Scientist: The target is tRNA pseudouridine synthase A, with this sequence: MRAFRIAYDGTGFRGFQRQPHGETVENALFEALSSLGVAFEDGRPPGYAAAGRTDAGVSARAQTVAFEAPAWLLPRALNGELPASVRAWAAADVGDAFHATHDATARAYRYFLYAPEPSADTTRARAACARLSGSHDFHNFTPDDRGTERTLSMRLRRQGPFLVVDCRAGGFARQLVRRLVAAVAAVARGERPLSFLGRALDDDPLSGADGIAAAPPEPLLLADVVYPGVEFTVDDRAAESARTVFATRRRQRLADARVAGALSPPE

The starting binder is a nanobody, numbered sequentially along its chain: QVQLQESGGGLVQPGGSLRLSCAASGSISGILVQGWYRQPPGKQREWVATINIEGNIKYADSVKGRFAISRDNAKNTVYLQMNDLKPEDTAVYYCNALVEDERSWGQGTQVTVSS

Where does it sit?

Colleague: Every structure and binding effect here comes from computation, with nothing measured. CDR1 and CDR2 gather around target W72, while CDR2 and framework W47 follow the target's S34 to V38 stretch, where a helix runs into a loop. CDR3 meets the target's charged R76, R237 and E81, and binder Y37 also hydrogen-bonds to that glutamate.

Scientist: We compare each round with the best design so far, the template. What does K58N+E102D do?

Colleague: Binder K58, in CDR2, hydrogen-bonds to target S34 and the V38 backbone, while binder E102, in CDR3, has no lasting contact. The pair is favored by the calculation and becomes the template. N58 hydrogen-bonds to the target backbone at S34 and V38, and D102 forms a salt bridge with target R237. An amide suits exposed backbone and an acid suits arginine, so either replacement could be responsible.

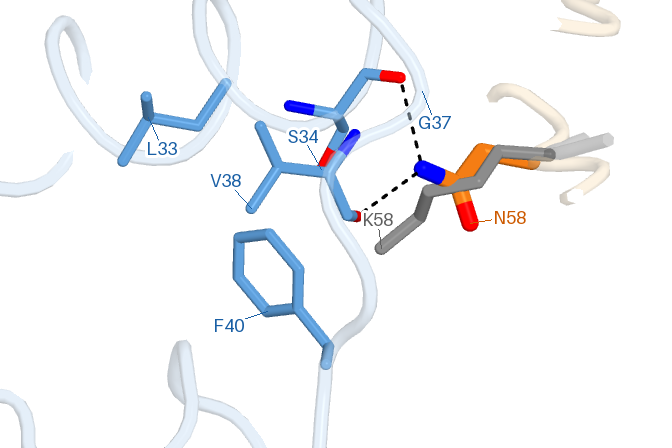
K58N beside target S34, G37 and V38, with the old side chain gray, the new one orange and target residues blue. These views use one predicted model apiece and draw its polar contacts as dashes; the description keeps to bonds found in a majority of the models.

Scientist: What about T50A?

Colleague: Binder T50, in CDR2, rests against target S35 and L36 and hydrogen-bonds to the S35 backbone. The variant scores about level with the template, which stays. A50 keeps only the packing against S35, which suggests that the threonine's hydrogen bond adds little.

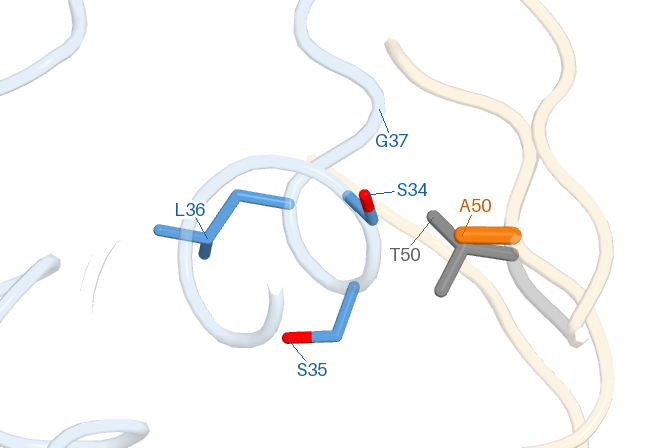
T50A beside target S34, S35, L36 and G37.

Scientist: How does N52Y+D101N fare?

Colleague: In CDR2, N52 touches target G37 and hydrogen-bonds to its backbone. In CDR3, D101 forms salt bridges with target R76 and R237. The pair is strongly disfavored by the calculation, and no reliable binding geometry emerges. Tyrosine may be too large beside the target loop, and asparagine removes a charge facing the arginines, but I cannot separate those effects.

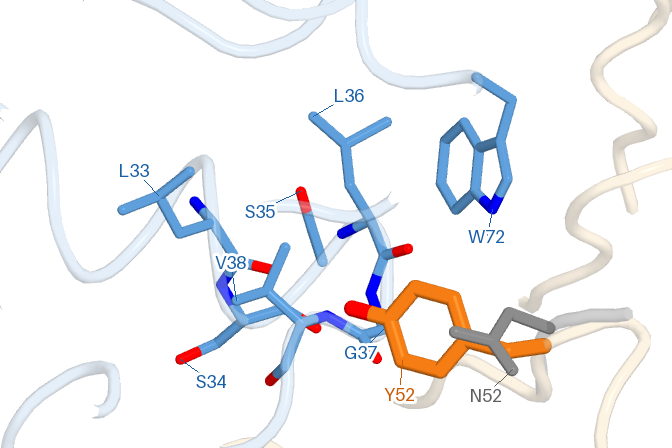
N52Y laid onto the earlier design's pose, near target L36, G37 and W72.

Scientist: And E54W+D101Q?

Colleague: Binder E54, in CDR2, hydrogen-bonds to target W72, and binder D101 pairs with those same arginines. This variant scores far below the template and cannot be placed on the target with confidence. Neutralizing D101 is a plausible cause shared with the previous round, though the bulky tryptophan could also contribute.

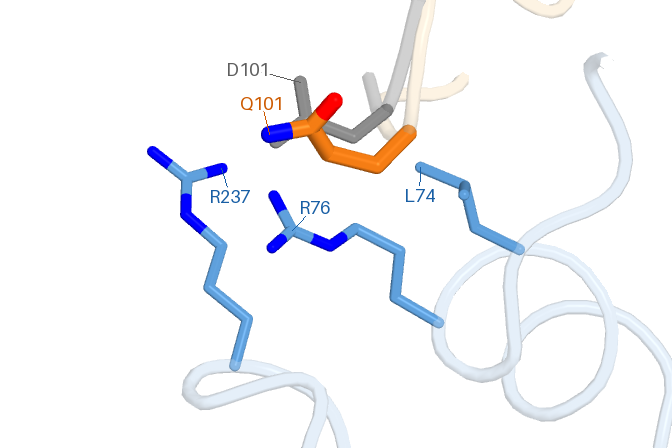
D101Q laid onto the earlier design's pose, near target L74, R76 and R237.

Scientist: What happens with L32P+D102N?

Colleague: L32, in CDR1, lies against target W72, and binder D102 has its salt bridge to target R237. Predicted affinity is essentially unchanged, so the template stays. P32 still meets W72, while N102 makes no persistent contact. The salt bridge from position 102 therefore seems dispensable, unless proline compensates for its loss.

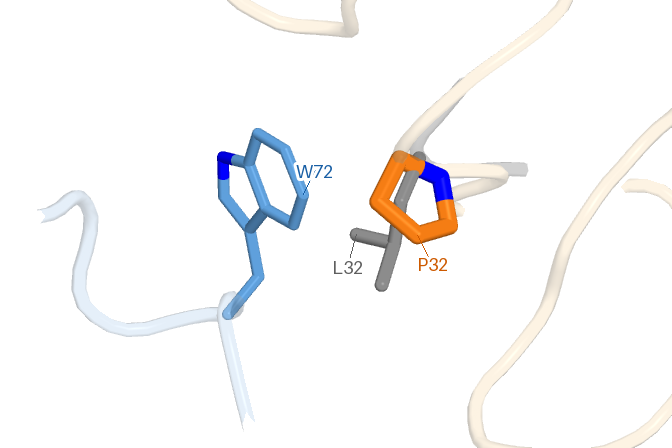
L32P beside target W72.

Scientist: What comes of V33F+L98I?

Colleague: Binder V33, in CDR1, nestles against target L36 and W72. L98, in CDR3, only grazes those residues and target A77. Together the replacements are expected to reduce affinity sharply. The modelled complex is too uncertain to show new contacts. Phenylalanine may overfill the space that valine occupies, although isoleucine's different branching could also disturb CDR3.

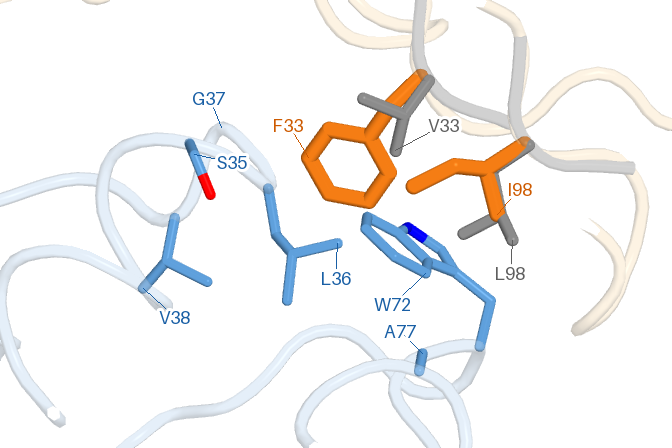
V33F+L98I laid onto the earlier design's pose, near target L36, W72 and A77.

Scientist: How about N56D+R103P?

Colleague: N56, in CDR2, hydrogen-bonds to the backbone of target G37 and touches target A39. R103, in CDR3, forms a salt bridge with target E81. The combination is computed to be highly unfavorable, with no dependable pose. Proline cannot keep that salt bridge and may distort the loop, while aspartate may sit poorly near backbone carbonyls. Either could explain the result.

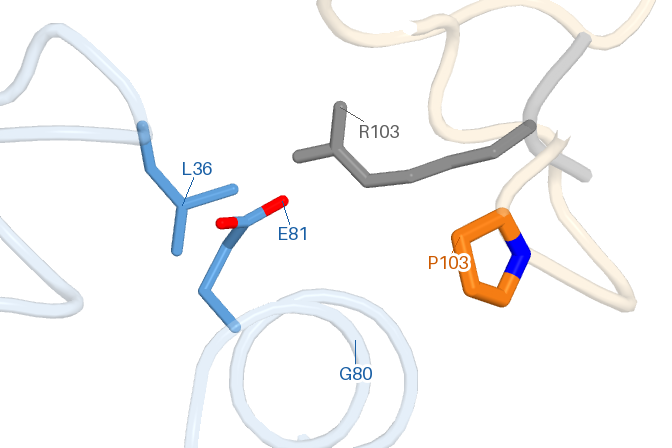
R103P near target L36, G80 and E81.

Scientist: What does N56G+E100D do?

Colleague: Binder N56 has those same contacts with target G37 and A39. E100, in CDR3, reaches target R76 and R237 in the starting design but has no stable partner in this template. The variant scores above the template and takes its place. G56 only brushes G37, while D100 lies against both arginines and forms a salt bridge with R76.

Elsewhere, binder E54 gains packing against target W72, while binder N52 and D101 lose theirs against target G37 and R76, respectively. The shorter acid may position its charge better, but glycine could also help by easing the CDR2 turn.

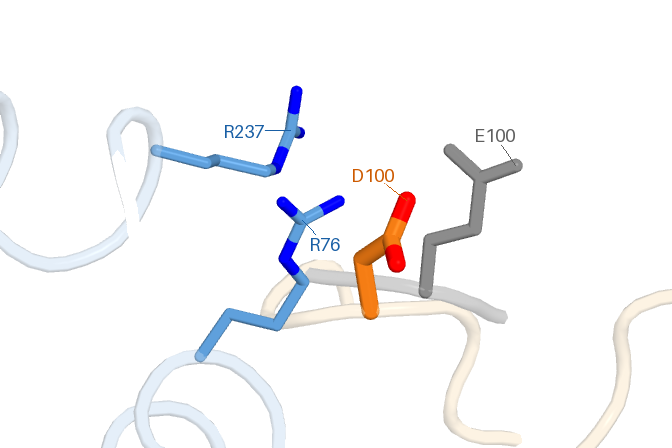
E100D beside target R76 and R237, with the old binder laid onto the new pose.

Scientist: And L32Y+D101T?

Colleague: Binder L32 leans on target W72, and binder D101 now touches target N79 and forms a salt bridge with target R237. The calculation heavily disfavors this pair. Y32 still contacts W72, but T101 touches target R76 without a salt bridge, and the neighboring binder D100 loses its packing against both arginines. Asparagine, glutamine and threonine at 101 all accompany large losses, which points to a need for the acid, though each comes with another replacement.

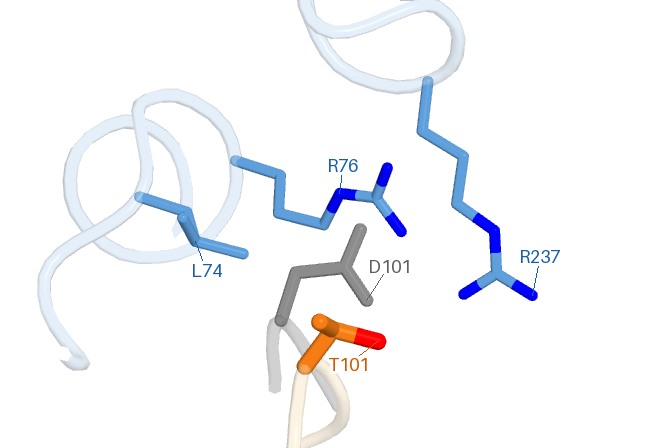
D101T near target L74, R76 and R237, with the old binder laid onto the new pose.

Scientist: Where does I53V+N58F land?

Colleague: I53, in CDR2, contacts target W72, and binder N58 hydrogen-bonds to the target backbone at S34 and V38. The variant scores far below the template. V53 retains the W72 contact, while F58 lies across target G37, V38 and A39 without those hydrogen bonds. Binder T50 also loses its packing against target L36, and binder N52 its bond to the L36 backbone. The ring may shift CDR2 out of register, though trimming I53 could matter too.

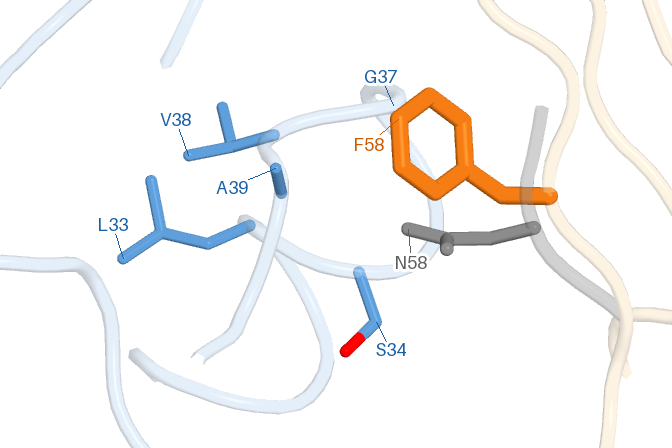
N58F beside target S34, G37, V38 and A39.

Scientist: What about I28T+E54L?

Colleague: I28, in CDR1, makes no sustained contact, and binder E54 sits against target W72. These replacements are expected to reduce affinity. T28 likewise has no steady partner and L54 still meets W72, so the contacts do not explain the loss.

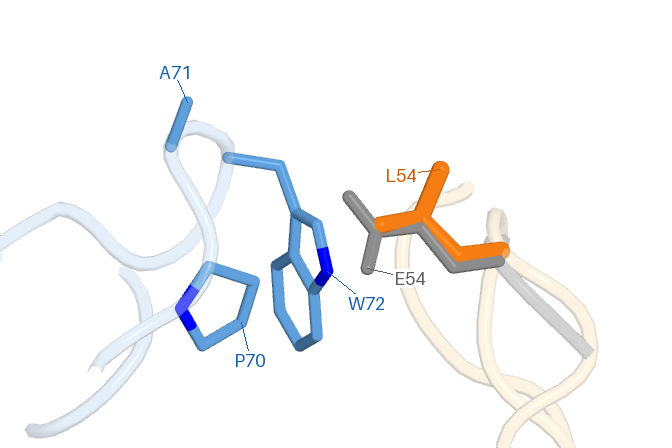
E54L beside target P70, A71 and W72.

Scientist: How does E54D+N58M compare?

Colleague: Again binder E54 starts against target W72, with binder N58 bonded to the target backbone. The pair is computed to be unfavorable. D54 exchanges packing for a hydrogen bond to W72, and M58 touches target S34 and G37 but loses the backbone bonds. As with phenylalanine, nonpolar contact seems a poor substitute for the amide, although D54 may share the cost.

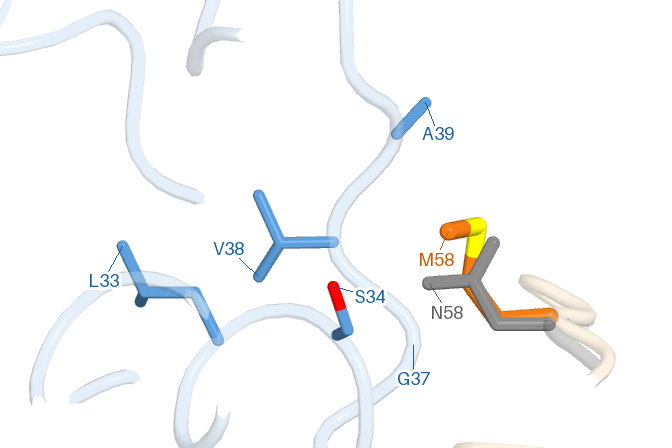
N58M beside target S34, G37 and V38.

Scientist: What happens with R103K?

Colleague: Binder R103 forms a salt bridge with target E81. Lysine is expected to enhance affinity, and this variant becomes the template. K103 keeps the salt bridge and adds packing against E81. Since nothing else is replaced, the gain belongs to lysine, perhaps because its smaller charged tip fits more easily beside the glutamate.

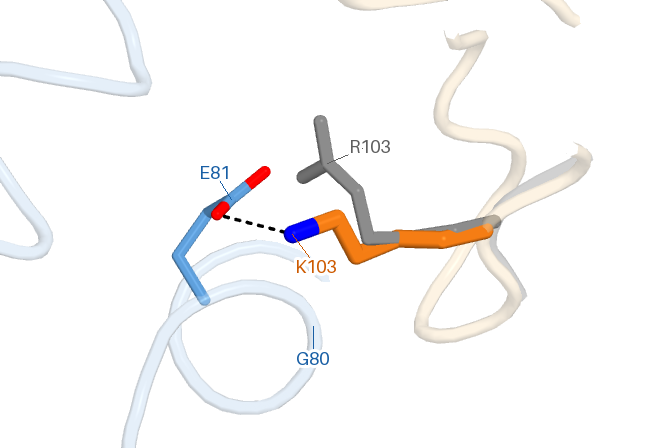
R103K beside target G80 and E81.

Scientist: And T50I+N52Q?

Colleague: Binder T50 hydrogen-bonds to the target backbone at S35. Binder N52 does so at L36 and G37, and also touches target W72. The pair is strongly disfavored by the calculation, leaving no trustworthy pose to inspect. Because alanine is tolerated at 50, losing the hydroxyl is an unlikely explanation by itself. Extra bulk at either position may crowd the target backbone.

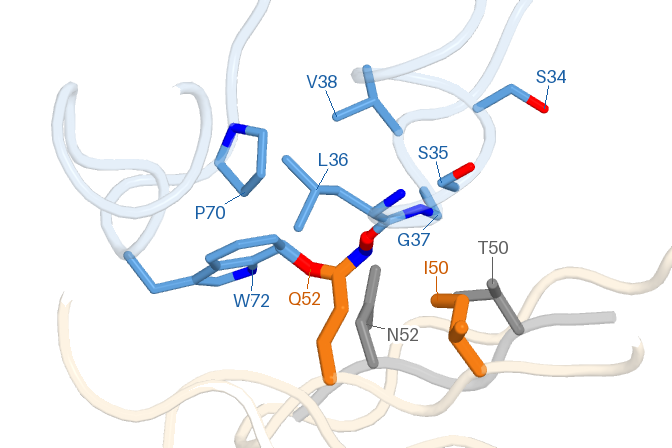
T50I+N52Q near target S35, L36, G37 and W72.

Scientist: Which design is best overall?

Colleague: The one carrying N56G+N58's parent replacement K58N and, in CDR3, E100D+E102D+R103K. It scores far above the starting design, and its interface is predicted with confidence. Its sequence is: QVQLQESGGGLVQPGGSLRLSCAASGSISGILVQGWYRQPPGKQREWVATINIEGGINYADSVKGRFAISRDNAKNTVYLQMNDLKPEDTAVYYCNALVDDDKSWGQGTQVTVSS

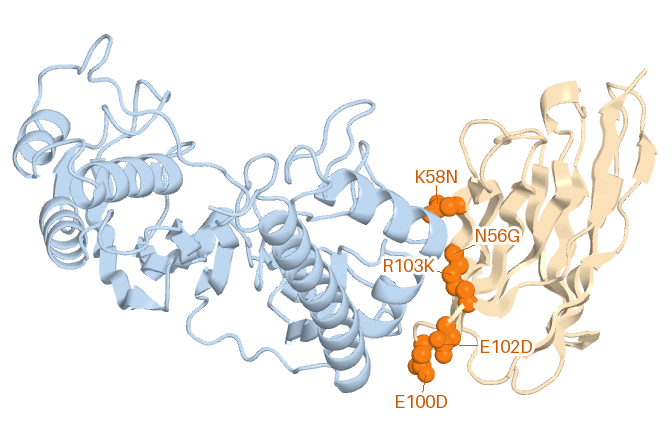
The whole final complex, with the target pale blue, the binder pale orange and side chains that differ from the start as orange spheres.

Scientist: So what does this target want from a binder?

Colleague: Around target W72 and L36, the predictions favor modest hydrophobic side chains, as at binder L32, V33 and I53, with E54 alongside. Along the target backbone from S34 to V38, they favor compact hydrogen-bonding residues, especially binder N52 and N58, with threonine or alanine at 50 and glycine accepted at 56. Framework W47 and Y37 keep their contacts, but no round tests them.

In CDR3, they favor matching charges: aspartates at 100 and 101 facing target R76 and R237, and lysine at 103 facing target E81. The acid at 102 appears less important.

They argue against neutralizing binder D101, placing proline at 103 or a hydrophobic residue at 58, and adding bulk at 33, 50 or 52. Those cautions all come from paired replacements, so they are less certain than the preference for lysine over arginine at 103.